Target, haloacetate dehalogenase H-1: MTWQTPETFNFEGHTIRWGAVGDGVPLILMHGTPFWSYEWSRLAPLLATERKVYFYDMLGYGNSDRPDADVSLGIQNRLFAALVGHWKVERPDVVAHDFGGATALRAHLIDGVDYNSLTLIDPVAVRPWGSPLVQHVKHHEAAFAGMPGYMHEAILPAYLQSAMKKTATAETLAPYAEQWTGAEKQASFYRQIAQMDQRYTDEVQDQYSMIRCPTQILWGEDDEWIPIERGQELHNLIPGSRFVTVQGAGHLMQEDTPEAIVHFVQSFLKSEGRT

Starting binder, a 74-residue miniprotein: MSRKSLDREDLEEITEEVYEFLQKNPDRFRRYVKKKKDDDDDEDREDVLKQFMRDFREYFDEFEEAEEEEEEES

The predicted pose of the binder on its target:
């Protein structure tokens, strides 16, 4: 795997890693938790045949800095808005997954970032989201962060597998697990979970009806992390949105059914008149 | 509000959810199981998982005892 985020951006003293491939009309890919921009690695080259495809690692994820500080959804929309400004991109098409979805929604509604179109893949958007384990980590972060490494290393791959419908190979899991292995990275894993809070979607949910750009929502039928009912609720809150259920996909649709994402994104971008 | 203490109900919920995650990744524990014979295999498969879960629970118990001592001093 030779996925690379070769570019850097300084955000409030932190180094953010990003990359871009292809040329043309901007398309931005936004990853979720506990993944990183690597989740787009099978898709970005295909989408880049006619687009300039941007991707980045959120603060606290992937190759970006992992400070012992705010890495919550509360900082991520500000980071994304700053990156869009840095890229000098106006009204991009956006594809956003999970926490990337919450980030795209928050940047639009709070920071005023305009989109030409929005594709949301199993987004964090409408409460409740997060498993009971998230609440225990939130309340007992120090215990989880200090857990013996071998315990974390046994639990983490099983946790990641639960995001996928397919049984993942070791090769598939390694890039996702590797970013959270080792004492510092283990602490960063539980730090980002401990900063999860329903307020970050609650505070913008009443504004979803103000979204005017063309919006489609893709939801994995087998998503065990966020029930499909959250997607149906989001669809009802965003006027004129499309809602598509994807058979054979869990929460990490990029690994289960990458071809479906490419199909629905390319079809959507054609129908919405990108010129 | 974050409380550092783990009550018994919290520990049970944490333990149960971790157990479920580990069962969803059988390859980590199934390689130990495949070394065993037919009728004893179920017990042997569960031995490794059961021992891990005992160690996991013991860690959280010991962490809680250390946190209680620290709180009493503060």
């Amino acid at each position: 795997m030779t996925w690379q985020t070769p570019e850097t951006f300084n955000f409030e003293g932190h180094t953010i890693r990003w990359g871009a491939v292809g040329d043309g009309v901007p398309l931005i890919l936004m990853h979720g938790t506990p993944f990183w921009s690597y989740e787009w690695s099978r898709l970005a080259p295909l989408l880049a045949t006619e687009r300039k495809v941007y991707f980045y690692d959120m603060l606290g994820y992937g190759n970006s800095d992992r400070p012992d500080a705010d890495v919550s959804l509360g900082i991520q929309n500000r980071l994304f808005a700053a990156l869009v400004g840095h890229w000098k991109v106006e009204r991009p098409d956006v594809v956003a997954h999970d926490f990337g979805g919450a980030t795209a929604l928050r940047a639009h509604l709070i920071d005023g970032v305009d989109y030409n179109s929005l594709t949301l893949i199993d987004p964090v958007a409408v409460r409740p989201w997060g498993s009971p384990l998230v609440q225990h980590v939130k309340h007992h972060e120090a215990a989880f962060a200090g857990m013996p490494g071998y315990m974390h290393e046994a639990i983490l791959p099983a946790y990641l597998q639960s995001a996928m419908k397919k049984t993942a190979t070791a090769e598939t899991l390694a890039p996702y697990a590797e970013q959270w292995t080792g004492a510092e990275k283990q602490a960063s894993f539980y730090r980002q979970i401990a900063q999860m809070d329903q307020r970050y979607t609650d505070e913008v949910q009443d504004q979803y009806s103000m979204i005017r750009c063309p919006t489609q929502i893709l939801w994995g039928e087998d998503d065990e992390w966020i029930p499909i009912e959250r997607g149906q609720e989001l669809h009802n809150l965003i006027p004129g949105s499309r809602f598509v259920t994807v058979q054979g996909a869990g929460h990490l649709m990029q690994e289960d059914t990458p071809e479906a994402i490419v199909h629905f994104v390319q079809s959507f971008l054609k129908s919405e008149g990108r010129t | 509000m974050s409380r550092k203490s783990l009550d018994r109900e919290d520990l049970e919920e944490i333990t149960e959810e971790v157990y479920e995650f580990l069962q969803k990744n059988p390859d980590r524990f199934r390689r130990y199981v495949k070394k065993k014979k037919d009728d004893d295999d179920d017990e042997d498969r569960e031995d490794v998982l059961k021992q891990f879960m005992r160690d996991f629970r013991e860690y959280f118990d010991e962490f809680e005892e250390a946190e209680e001592e620290e709180e009493e001093e503060s």

All structures and outcomes here were computed, with each verdict coming from a prediction of the interface and none from an experiment.

## Design 1: Y32V

Y32V, in the binder's second helix, ranked about level with the starting sequence, which remained the reference. Tyr32 had made no consistent contact, while the smaller valine rested against the target's Ala154 without any evident benefit.

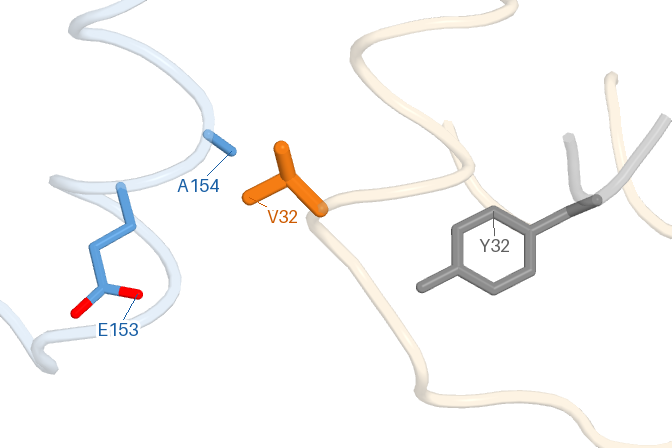
Y32V near the target's Glu153 and Ala154, with the old binder overlaid on the new pose, the old side chain gray, the new one orange and target residues blue. Each close-up shows one of several predicted models, with close polar atoms joined by dashes; the discussion ignores those that don't recur across predictions.

## Design 2: R3M and D55R

R3M with D55R was computed to be unfavorable and was dropped. Near the binder's N-terminus, Met3 grazed the target's His139, where arginine had made no lasting contact. In the third helix, Arg55 only brushed the target's Tyr150 and Met151, as aspartate had, despite the reversed charge. The binder's Phe60 also reached the target's Met147, so the contacts offered no clear reason for the decline.

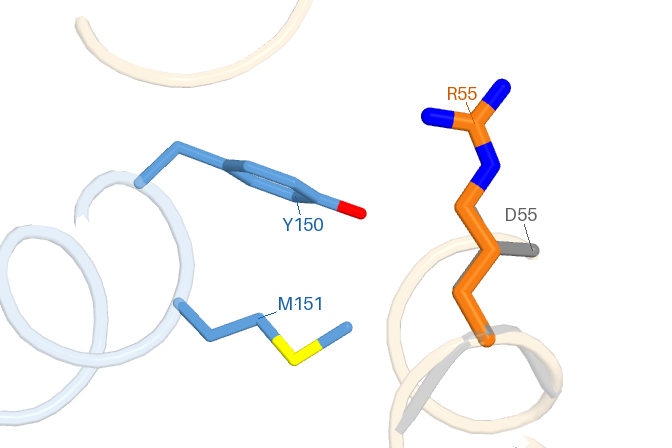
D55R beside the target's Tyr150 and Met151.

## Design 3: E13W and F52M

The pair E13W and F52M ranked far lower than the reference, and the binder could no longer be placed reliably. Glu13, in its first helix, had hydrogen-bonded to the target's His136, while Phe52, in its third, had covered the target's Tyr150, Met151, Ala154 and Ile155. Losing either the carboxylate or the broad aromatic ring could have been responsible.

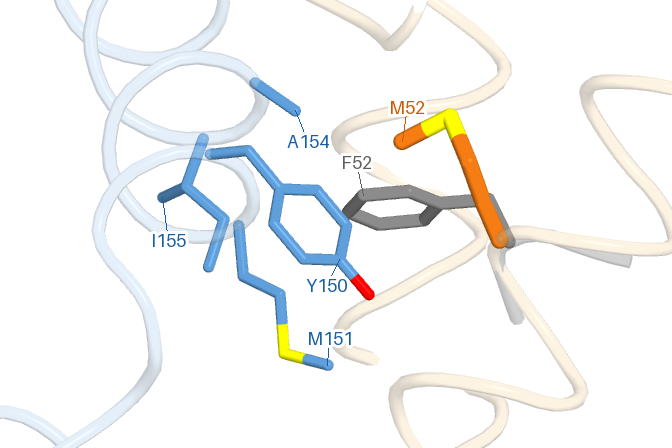
F52M with the target's Tyr150, Met151, Ala154 and Ile155.

## Design 4: I14W and F63M

With I14W and F63M, the modelled interaction got weaker. Tryptophan in the first helix kept isoleucine's packing against the target's His136 and Phe144, adding a hydrogen bond to His136 and contact with His140. In the third helix, Met63 held the target's Ala143 but lost Ala142, which phenylalanine had also covered. The cost may have come from that loss or from the tryptophan's bulk.

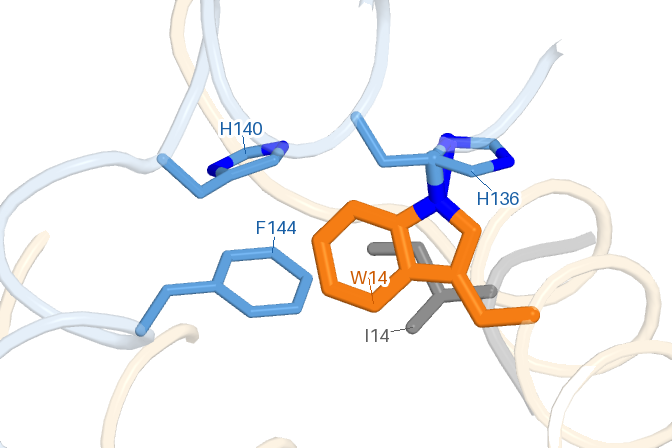
I14W among the target's His136, His140 and Phe144.

## Design 5: L22V

Computed binding went down with L22V. Leu22, in the binder's first helix, had leaned on the target's Ile155, whereas valine merely skimmed Ala158. Both side chains are hydrophobic, so the likely problem was reach: valine is a carbon shorter.

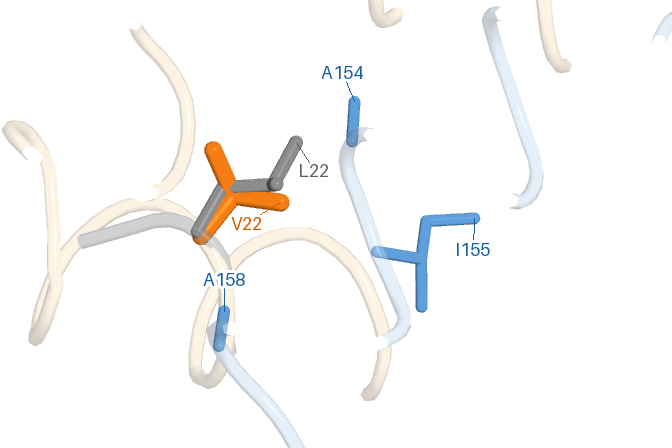
L22V near the target's Ala154, Ile155 and Ala158.

## Design 6: F21L

F21L ranked higher and became the reference. Phe21, in the first helix, had touched the target's Leu133, Ala158, Tyr159 and Ser162; leucine kept only Ala158 and Tyr159. Elsewhere, the binder's Phe60 picked up the target's Met147. A smaller hydrophobic group may have let the helices settle more comfortably, although the contacts alone did not explain the gain.

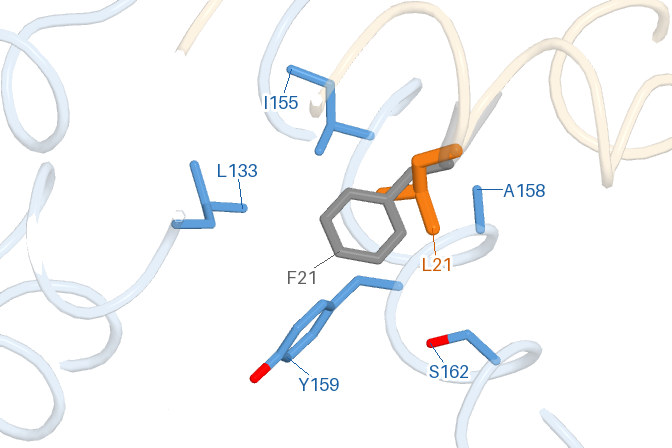
F21L with the target's Leu133, Ile155, Ala158, Tyr159 and Ser162.

## Design 7: F56Y

F56Y was inferior by the score to the new reference. Tyrosine in the third helix met the target's Met147 and Ile155 just as phenylalanine had. However, the binder's Asp10, Tyr59 and Phe60 lost their packing against the target's His136, Gly146 and Met147, respectively. The added hydroxyl probably suited this nonpolar patch poorly and nudged the binder out of position.

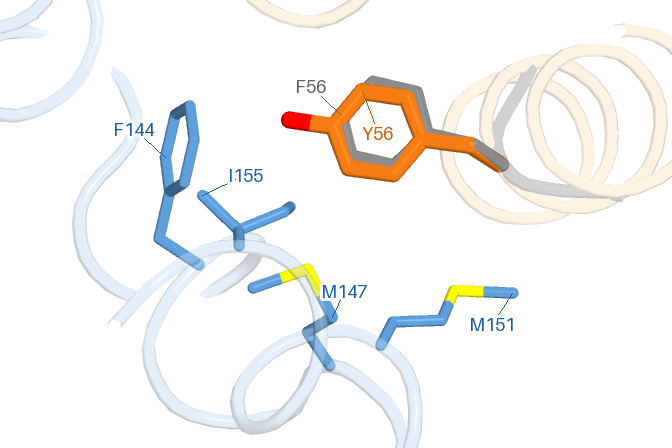
F56Y among the target's Phe144, Met147, Met151 and Ile155.

## Design 8: L6M and F60Y

Combining L6M with F60Y lowered computed binding. Met6, in the N-terminal loop, took over leucine's contact with the target's His140. Tyr60, in the third helix, stayed on the target's Ala143 and Phe144 but lost Met147. Hydrogen bonds from the binder's Lys4 and Glu13 to the target's His140 and His136 also disappeared, as did Asp10's packing on His136. Another hydroxyl on a nonpolar surface was a plausible cause, but the changes were not tested separately.

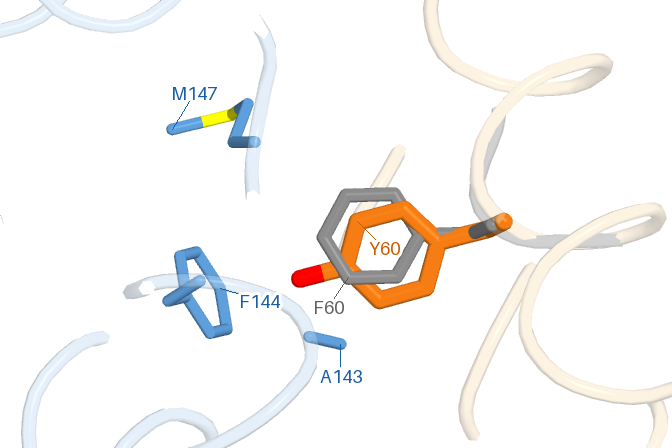
F60Y beside the target's Ala143, Phe144 and Met147.

## Design 9: N25F and R28Q

N25F with R28Q strengthened the modelled interaction, and both joined F21L in the reference. In the loop after the first helix, Phe25 kept asparagine's contacts with the target's Ala158 and Gln161 and extended to Ser162. In the second helix, Gln28 preserved arginine's hydrogen bonds to the target's Gln161 and Ala168 backbone. It also stayed on Pro157, trading Leu173 for packing against Ala158 and Gln161, while the binder's Arg31 reached the target's Ala170. Together, the changes seemed to add buried surface without sacrificing polar bonds.

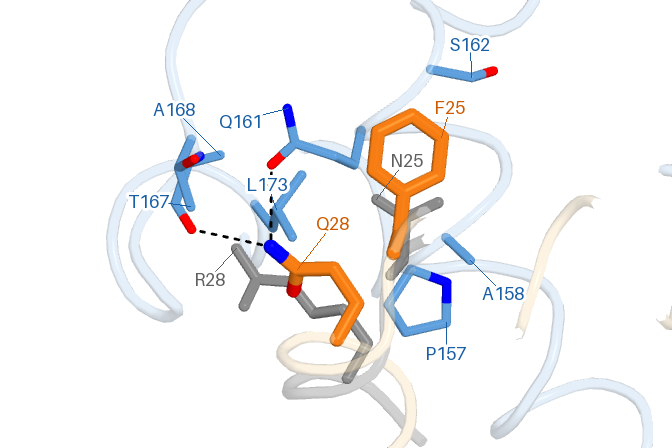
N25F and R28Q with the target's Pro157, Ala158, Gln161, Ser162, Thr167, Ala168 and Leu173.

## Design 10: K36R

K36R left computed binding essentially unchanged and was not kept. Lys36, in the second helix, had lacked a regular partner, while arginine formed a salt bridge with the target's Glu153. The binder's Glu17 meanwhile slipped off the target's Pro132. Salt bridges at an interface's edge often contribute little, because water already satisfies both charges.

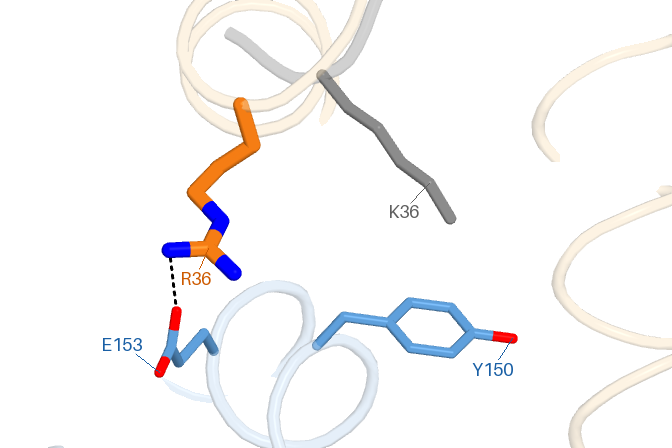
K36R near the target's Tyr150 and Glu153.

## Design 11: F25T and F52I

F25T plus F52I was computed to be strongly unfavorable. Thr25 retained the target's Ala158 but not Gln161 or Ser162. Ile52 hardly reached the target's Ala154 and lost the rest of phenylalanine's hydrophobic patch. The binder's Gln28 also lost the target's Pro157 and its hydrogen bond to Gln161, and Lys4 left His139. These smaller, beta-branched residues apparently could not replace the rings, though their separate costs were unknown.

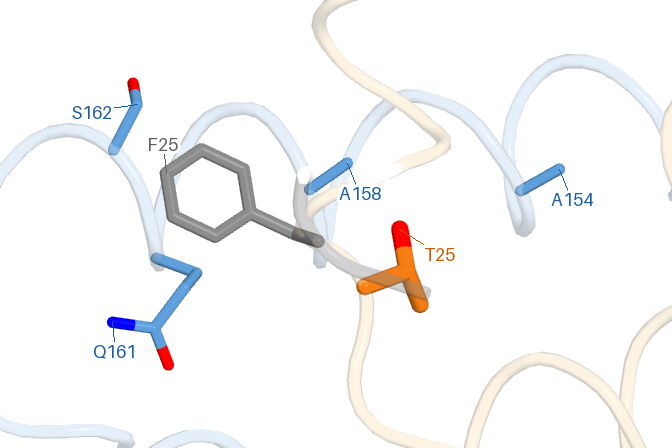
F25T with the target's Ala154, Ala158, Gln161 and Ser162.

## Design 12: E17L and K24R

The design carrying E17L and K24R, both in the first helix, ranked alongside the reference and did not replace it. Leu17 added the target's Leu133 to glutamate's contact with Pro132, and Arg24 maintained lysine's salt bridge to the target's Glu224. The charge pairing survived, and the extra hydrophobic contact brought no net gain.

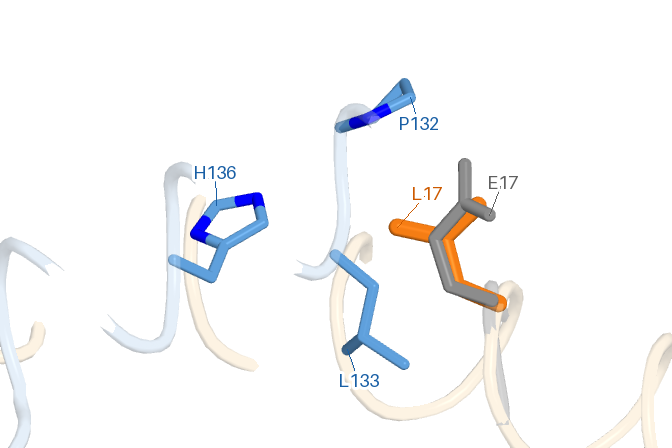
E17L beside the target's Pro132, Leu133 and His136.

## Design 13: F52I and F60R

Computed binding fell sharply with F52I and F60R, and the prediction gave no dependable arrangement of the complex. Both changes removed rings from the third helix: Phe52 from the target patch around Met151 and Ile155, and Phe60 from the target's Ala143 and Phe144. Isoleucine offers less surface, and arginine brings a charge that is costly to bury, so either may have contributed.

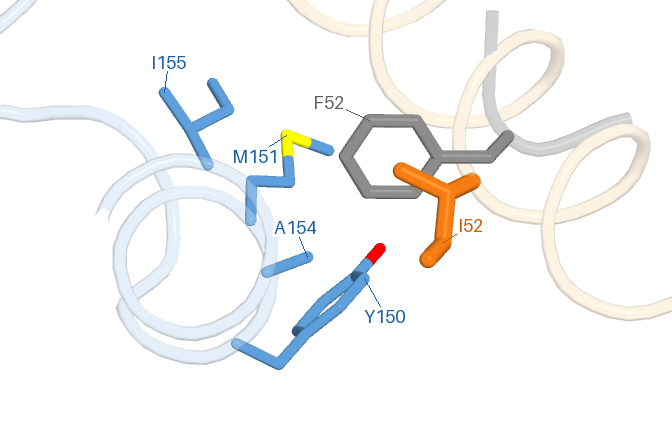
F52I with the target's Tyr150, Met151, Ala154 and Ile155.

## Design 14: S5Q and L21E

S5Q with L21E was far inferior by the score. Gln5, in the N-terminal loop, stayed at the fringe of the target's His140, like serine before it. Glu21 gave up leucine's packing against the target's Ala158 and Tyr159, only glancing off Ala158 and Ser162. A carboxylate in this largely hydrophobic spot was the likelier cause.

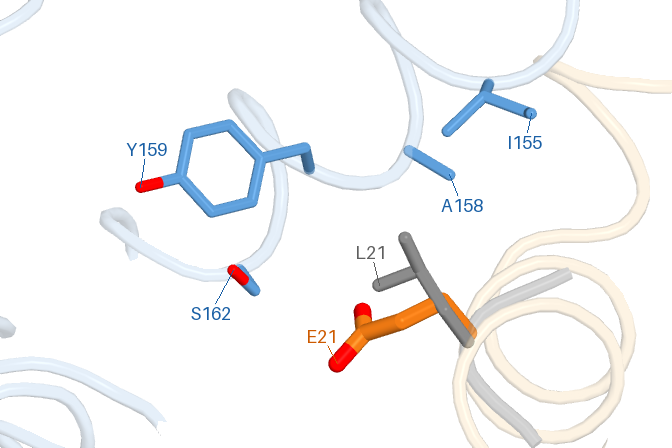
L21E near the target's Ile155, Ala158, Tyr159 and Ser162.

## Design 15: L11V

L11V was computed to be roughly neutral, so the reference stood. Neither residue at this first-helix position consistently touched the target, which probably explained the tolerance, although the binder's Lys4 lost contact with the target's His139.

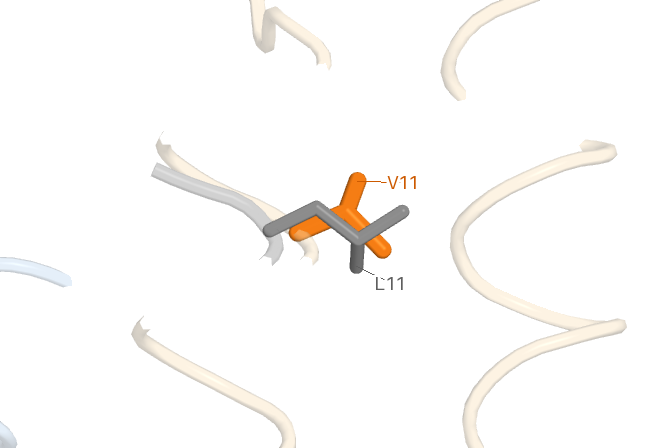
L11V, with no target residue close enough to be drawn.

## Design 16: D10L and K24Y

The modelled interaction became much weaker with D10L and K24Y, both in the first helix. Asp10 had rested on the target's His136, but leucine only brushed His136 and His140. Tyr24 lost lysine's salt bridge to the target's Glu224 and found no stable replacement. The binder's Gln28 gained the target's Leu173, but Lys4, Ile14 and Tyr59 lost His139, Phe144 and Gly146, respectively. One or both charged residues probably helped position the helix.

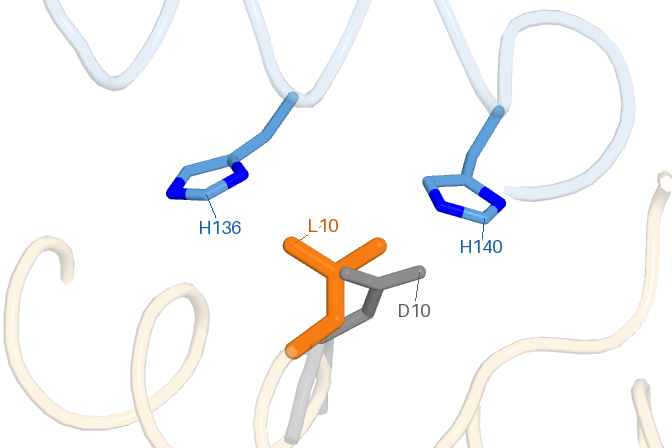
D10L beside the target's His136 and His140.

## What the predictions favor

The best binder was design 9, carrying F21L, N25F and R28Q. It ranked far higher than the start, with a confidently predicted interface.

Final sequence: MSRKSLDREDLEEITEEVYELLQKFPDQFRRYVKKKKDDDDDEDREDVLKQFMRDFREYFDEFEEAEEEEEEES

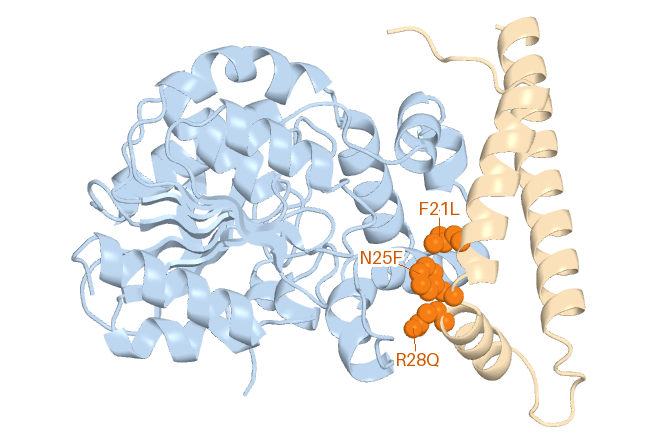
The final complex, with the target pale blue, the binder pale orange and side chains that differ from the start as orange spheres.

The predictions favor a broad hydrophobic face over the target's surface from Ala142 to Tyr159. On the binder, that means phenylalanine at 52, 56, 60 and 63, Ile14 on the target's Phe144, and leucine at 21 and 22. Every design that replaced Phe52 ranked far lower, though each carried a second change. The binder's Tyr59, never varied, combined packing with hydrogen bonds to the target's backbone at Ala143, Gly146 and Met147.

Around that face, the predictions favor the binder's Phe25 and Gln28 together near the target's Gln161, Asp10 and Glu13 at the target's His136, and a positive side chain at 24 facing the target's Glu224. They argue against adding hydroxyls or charges to the hydrophobic face, shortening Leu22, or giving up its aromatic rings. Extra contacts at the edge, as from binder positions 17 and 36, brought no predicted advantage.